# Substitutions in a minibinder against a bacterial PIN domain-containing protein

The target is a bacterial PIN domain-containing protein.

Target sequence: MGTVVSTEAVLTEATHLLAGVAGGRASCVEFFLAGGAVLVPSSTASLRRARALLEKYADLPMDFADATLVALAEELDTTQVFTTDRTDFSVYRLADRRPFQILPEEL

Starting binder sequence: MTEKEELKQRIEPFGPIVKILKEAGGDVSFYLLLAEGFPEAMKEFVEEYPDEVSEDVKELYKMFFPNQ

Co-folded model of the target and the binder:
């Protein structure tokens, strides 16, 4: 049985983007409070990796939240990403090699 | 807390959040990393205990396993 995780940078961006949906900001925070996922804090090591990822993907619109998530995925050795926005994660790679498995297939 | 109740607690929050993301039109960069085995654990829970999960969770199950 596995754990679902994310980062505060992802939460921050998601709440910003949900401002136009009634109750969206609070519902996003409630997901984590209700136990849907665990927030993993950044470390010096994860920030160094995020910086390297921003440099590697400089030709793409990778933002800090994306970089924190790819860095976390490397730390946990998982390719399984839940998202409703498939565009960016289709081009990122885990440990410079493996493509991410983007879920759900239909939303 | 039992393993059943713990898994239910991890699955049920996905219902409301998926509903909100769909209302936003699908362009929200809400990203989660799923540990290996989580989608399968959800599938088994929904199939064994269909009366204990919300309709939102059942829709999520269909999204993860669209040919079921």
């Amino acid at each position: 049985m596995g754990t679902v995780v994310s980062t505060e940078a992802v939460l921050t961006e998601a709440t910003h983007l949900l401002a136009g949906v009634a109750g969206g900001r609070a519902s996003c925070v409630e997901f984590f409070l209700a136990g849907g996922a665990v927030l993993v804090p950044s470390s010096t090591a994860s920030l160094r990796r995020a910086r390297a990822l921003l440099e590697k993907y400089a030709d793409l619109p990778m933002d800090f939240a994306d970089a924190t998530l790819v860095a976390l995925a490397e730390e946990l050795d998982t390719t399984q990403v839940f998202t409703t926005d498939r565009t960016d994660f289709s081009v990122y790679r885990l440990a410079d090699r493996r493509p991410f498995q983007i879920l759900p297939e239909e939303l | 807390m039992t393993e059943k109740e713990e898994l239910k607690q991890r699955i049920e929050p996905f219902g409301p959040i998926v509903k909100i993301l769909k209302e936003a039109g699908g362009d929200v960069s809400f990203y989660l990393l799923l540990a290996e085995g989580f989608p399968e654990a959800m599938k088994e829970f929904v199939e064994e205990y269909p009366d204990e999960v919300s309709e939102d969770v059942k829709e999520l199950y269909k999204m993860f396993f669209p040919n079921q």

All structures and binding effects are computed predictions, not experimental measurements.

## The binder's strand and its flanking positions

The predicted change in binding for Tyr31→Ser is a large increase over the starting design. On the binder's strand, tyrosine lies against target Leu69, Thr83 and Phe89. Serine gives up Leu69, keeps the other contacts and a backbone hydrogen bond to target Ser6, and adds a hydrogen bond to Thr83. Next door, binder Phe30 gains a backbone hydrogen bond with target Thr84, suggesting that a small polar residue lets this segment seat more closely. This mutant becomes the template, the best design so far, on which further substitutions are made.

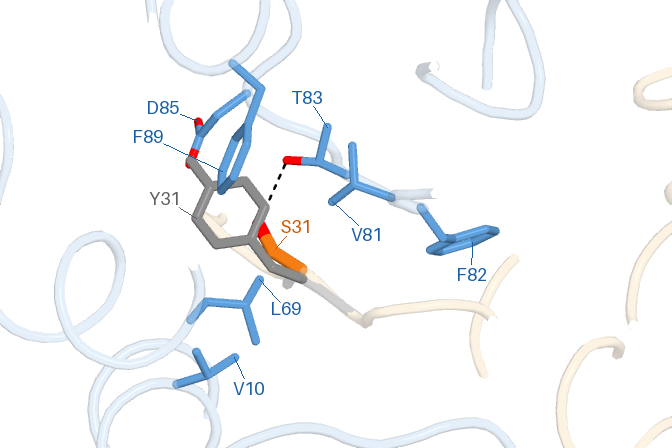
Tyr31→Ser near target Leu69, Thr83 and Phe89, with the old side chain in gray, the new one in orange and target residues in blue. The close-ups each come from a single predicted structure, whose polar contacts are dashed; the text follows the consensus of the predictions, so the two can differ.

Following Pro39→Leu, the modelled complex shows improved binding. Proline, in the binder's second helix, touches only target Leu103, whereas leucine also reaches Gln80. The longer nonpolar side chain probably covers this patch better, although binder Leu34 loses a hydrogen bond to target Gln80 and its packing against Phe82 and Leu103. Leu39 joins Ser31 in the template.

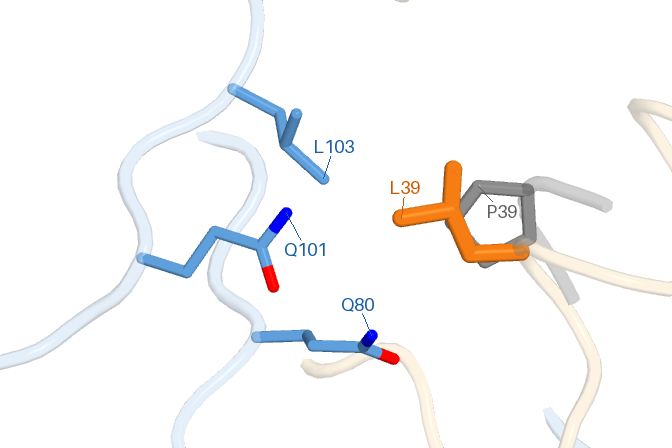
Pro39→Leu beside target Gln80, Gln101 and Leu103.

The predicted effect of Ser29→Lys on binding, judged against the template, is a reduction. In the loop before the strand, serine donates a hydrogen bond to target Asp85. Lysine instead lies along target Glu13 and Leu17 and forms salt bridges with Glu13, Asp63, Asp66 and Asp85. The charges are complementary, but the cost of desolvating them and ordering a long side chain may outweigh the attraction. Ser29 stays.

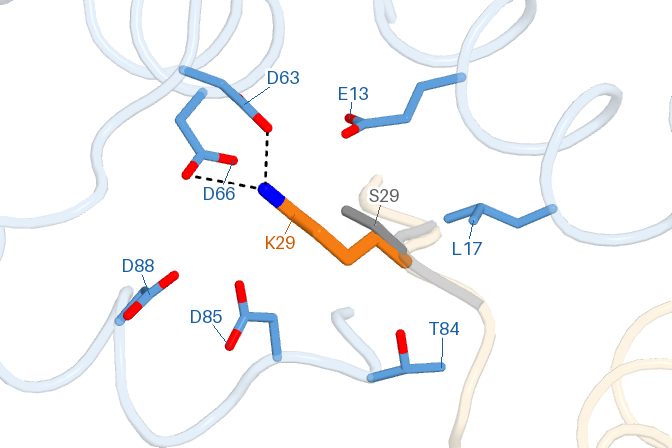
Ser29→Lys among target Glu13, Leu17, Asp63, Asp66 and Asp85.

## The helices and the loop after the strand

If the binder acquires Ile20→Leu, the complex is expected to be about as stable as before. From the first helix, both isomers contact target Leu18, Gly24 and Ser27, and leucine exchanges target Val21 for Cys28. This looks like an even trade of nonpolar packing, and the template keeps Ile20.

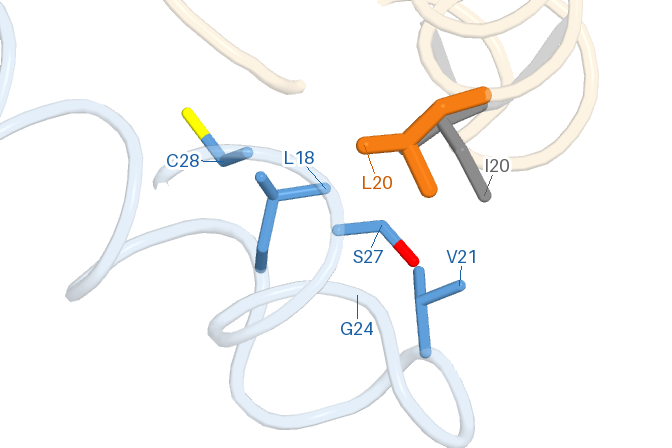
Ile20→Leu with target Leu18, Val21, Gly24, Ser27 and Cys28.

For Met63→Leu, the computed change in binding is negligible. Methionine in the third helix rests against target Pro104 and Leu107 and shares a backbone hydrogen bond with Glu105. Leucine only grazes this C-terminal tail, which suggests that those contacts contribute little. The substitution is not adopted.

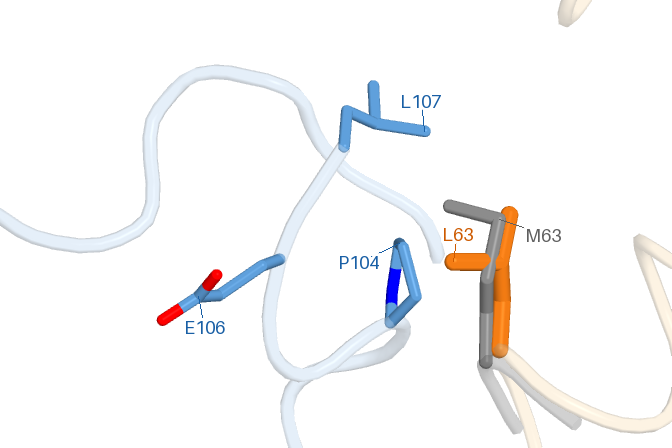
Met63→Leu near target Pro104, Glu106 and Leu107.

After Glu36→Asp, the complex shows essentially unchanged predicted binding. Just beyond the strand, glutamate contacts target Gly2 and Thr3, with a backbone hydrogen bond to Gly2. The shorter aspartate retains the charge but makes only faint contact, so the grip at this spot appears dispensable. Glu36 is retained.

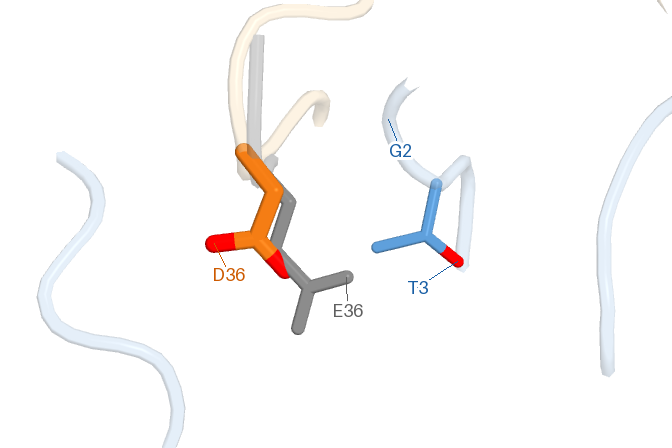
Glu36→Asp beside target Gly2 and Thr3.

Relative to the template, the modelled effect of Ala41→Ser on binding is neutral. Either residue at this second-helix position touches target Met1, and the added hydroxyl finds no hydrogen-bond partner on the target. The template keeps alanine.

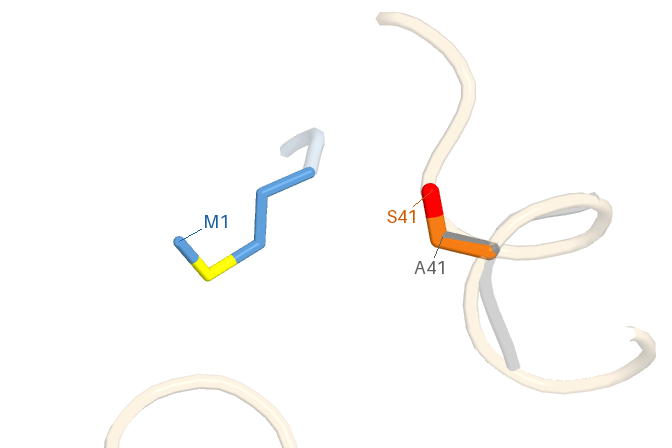
Ala41→Ser next to target Met1.

With Ile17→Phe in the binder, the complex is predicted to be much less stable. Isoleucine in the first helix fits against target Cys28 and Phe31. Phenylalanine additionally reaches target Leu18 and Ser27, but binder Ile20 loses its contacts with target Leu18 and Gly24. The ring probably crowds a site that is already filled and displaces its neighbour. Ile17 stays.

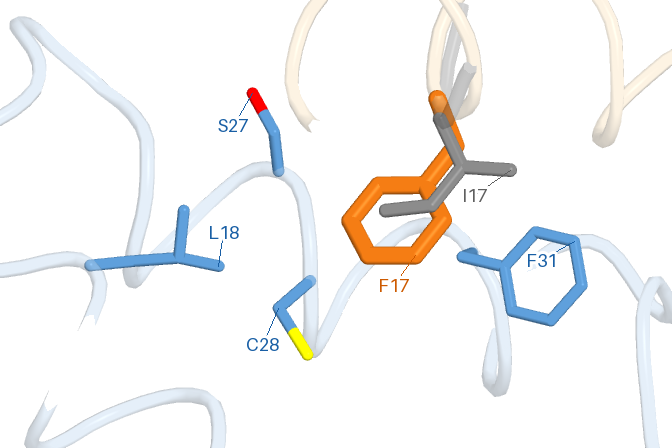
Ile17→Phe among target Leu18, Ser27, Cys28 and Phe31.

The predicted change in binding for Phe14→Pro is a large decrease. Phenylalanine extends from the first helix to a hydrophobic cluster of target Val4, Phe31 and Phe82. The mutant cannot be placed reliably on the target, so its contacts are unknown. Proline removes the aromatic surface and lacks the amide hydrogen used in helical hydrogen bonding, and either could contribute. Phe14 is kept.

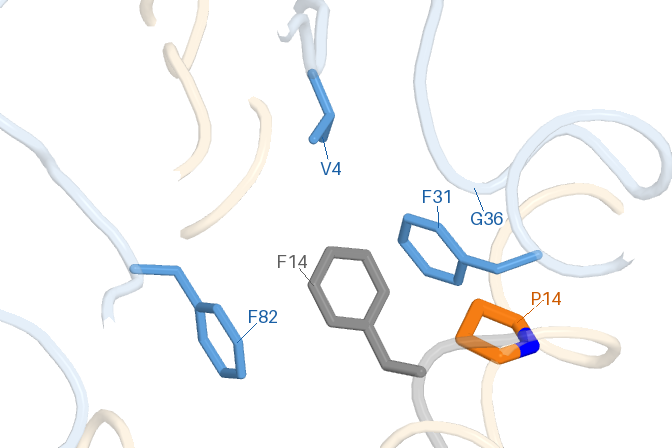
Phe14→Pro, with the mutant superimposed on the template's pose, near target Val4, Phe31 and Phe82.

## The strand, its preceding loop and the third helix

Following Ser31→Leu, the modelled complex shows severely impaired binding. Leucine keeps the backbone hydrogen bond to target Ser6 and adds packing against Val10 and Leu69, but loses the hydrogen bond to Thr83. Like the original tyrosine, it seems too bulky for this site and cannot place a hydroxyl where serine does. The template retains Ser31.

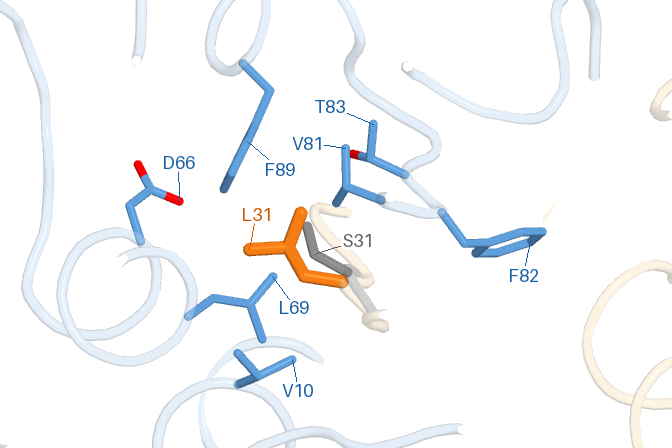
Ser31→Leu among target Val10, Leu69, Thr83 and Phe89.

Judged against the template, Phe30→Tyr brings a reduction in predicted binding. Phenylalanine projects from the loop into a pocket of target Ala14, Cys28, Phe31, Phe32 and Phe82. Tyrosine preserves the backbone hydrogen bonding with target Thr84 but loses the aromatic partners. Its hydroxyl is probably poorly accommodated in this nonpolar pocket and shifts the ring. It is not carried forward.

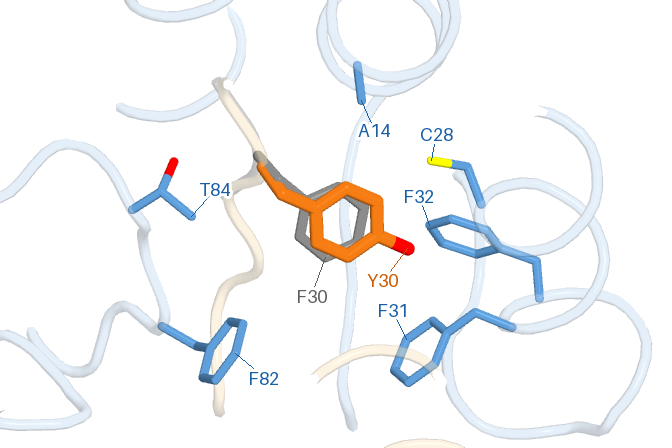
Phe30→Tyr with target Ala14, Cys28, Phe31, Phe32 and Phe82.

Should the binder acquire Phe64→Leu, the complex is expected to remain about as stable. In the third helix, leucine maintains the contact with target Pro104 but no longer reaches Phe82. An aromatic ring appears unnecessary here, though with no clear gain the template keeps Phe64.

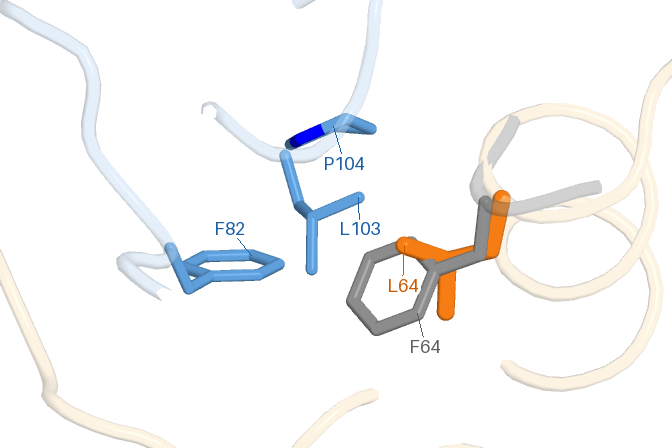
Phe64→Leu near target Phe82, Leu103 and Pro104.

For Ser31→Thr, the computed change in binding is a decrease. Threonine preserves the hydrogen bonds to target Ser6 and Thr83 and, with its extra methyl group, also touches Leu69. A hydroxyl is thus not sufficient. Tyrosine, leucine and threonine all reach target Leu69 and all fare worse than serine, which points to a tight size limit. Ser31 stays.

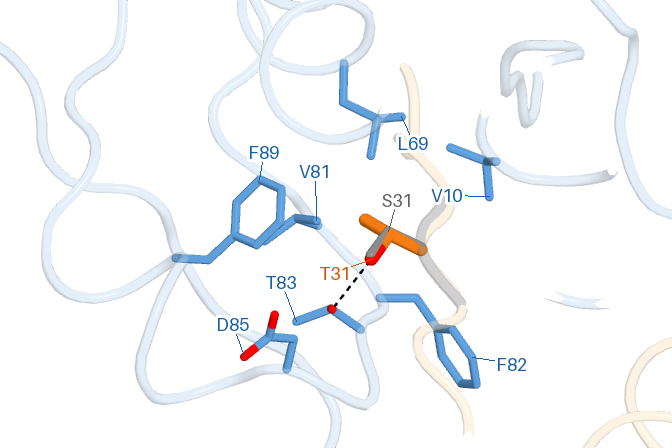
Ser31→Thr beside target Leu69, Thr83 and Phe89.

After Phe30→Met, the complex shows greatly impaired predicted binding. Methionine keeps the backbone hydrogen bonding and most of the pocket contacts but, like tyrosine, loses target Phe82. A flexible chain may be a poor replacement for a flat, rigid ring among aromatic residues. The contacts do not explain why the penalty exceeds that of tyrosine. Phe30 remains in the template.

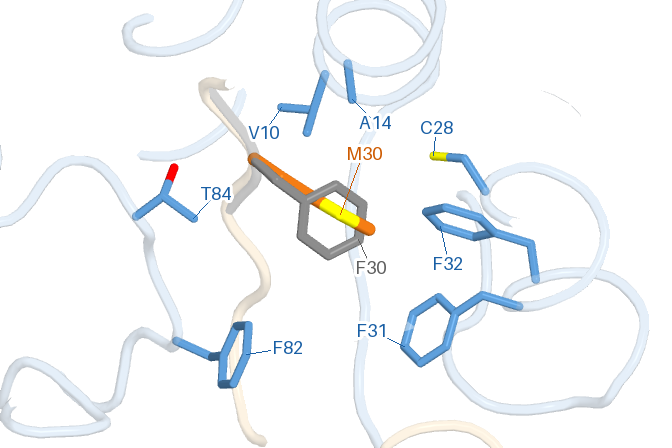
Phe30→Met among target Ala14, Cys28, Phe31, Phe32 and Phe82.

The modelled effect of Ser29→Val, compared with the template, is a reduction in binding. Valine exchanges the hydrogen bond to target Asp85 for nonpolar contact with Leu17. Taken with the lysine mutant, this suggests that a compact hydrogen-bond donor suits the position, and serine is retained.

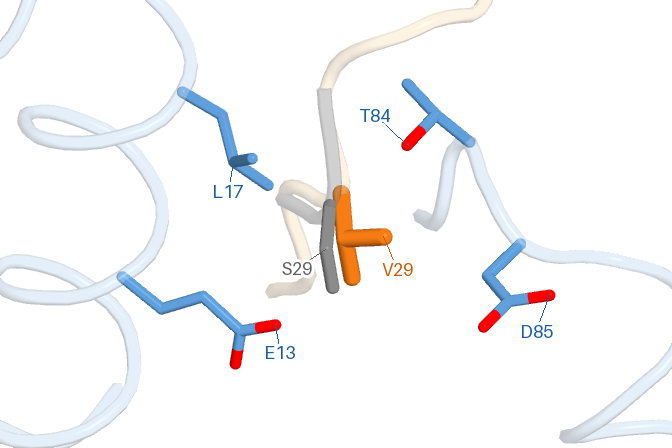
Ser29→Val near target Glu13, Leu17 and Asp85.

## The first helix

Assuming the binder acquires Pro13→Trp, the complex is predicted to be less stable. Proline nestles against target Phe31, Ala34 and Gly36. Tryptophan loses Gly36 and spreads to target Glu30 and Gly35, while binder Arg10, Ile20 and Lys22 lose their packing against target Met1, Val21 and Leu107, respectively. The large indole may shift the helix as a whole. Pro13 stays.

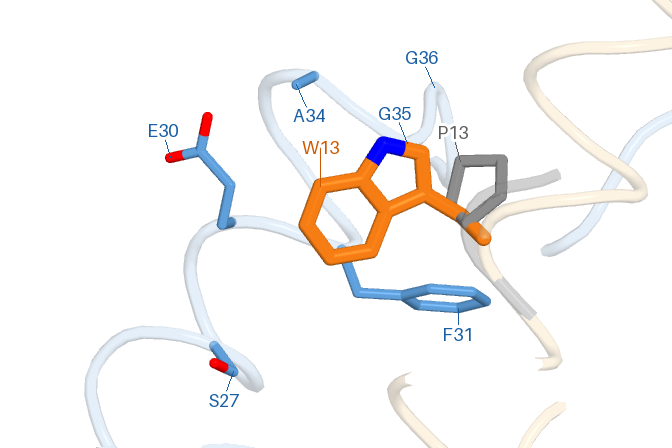
Pro13→Trp with target Glu30, Phe31, Ala34, Gly35 and Gly36.

The predicted change in binding for Lys22→Arg is negligible. Lysine rests against target Leu107, whereas arginine forms a hydrogen bond to its backbone and binder Val18 picks up packing against it. The two basic residues appear interchangeable at the target's C-terminus, and the template is unchanged.

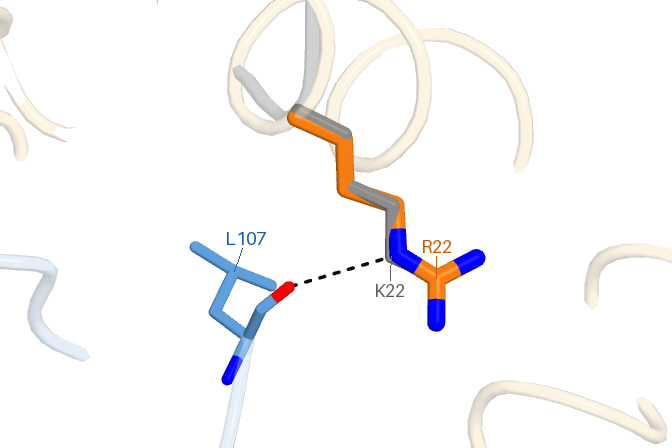
Lys22→Arg beside target Leu107.

## The whole interface

The best design overall carries Tyr31→Ser + Pro39→Leu and is predicted to bind far better than the starting design, with a confidently modelled interface.

Final binder sequence: MTEKEELKQRIEPFGPIVKILKEAGGDVSFSLLLAEGFLEAMKEFVEEYPDEVSEDVKELYKMFFPNQ

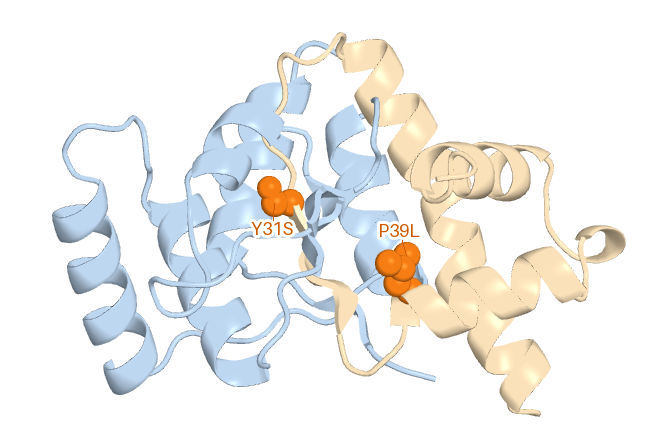
The final complex, with the target in pale blue, the binder in pale orange and the substituted side chains, Ser31 and Leu39, as orange spheres.

The predictions favor a binder whose residues 30 to 36 form backbone hydrogen bonds with the target's N-terminal segment and its Gln80 to Thr84 stretch. At the entry to this strand they favor small hydroxyl side chains, with binder Ser31 facing target Thr83 and binder Ser29 facing target Asp85. Between them, binder position 30 is best served by phenylalanine in the target's aromatic pocket. Binder Phe14, Ile17 and Leu32 cover the hydrophobic surface around target Phe31, and binder Leu33 meets target Leu69, Leu72 and Ala73, although neither of these binder leucines has been varied. At binder position 39, leucine is preferred to proline against target Gln80 and Leu103.

Conservative substitutions at binder positions 20, 22, 36, 41, 63 and 64 leave predicted binding about the same. The predictions disfavor the larger residues tried at 31, lysine or valine at 29, tyrosine or methionine at 30, proline at 14, and bulky rings at 13 or 17. Several of these add contacts and still fare worse, so on this target the models favor side chains that match the size and polarity of their site over those that simply touch more of it.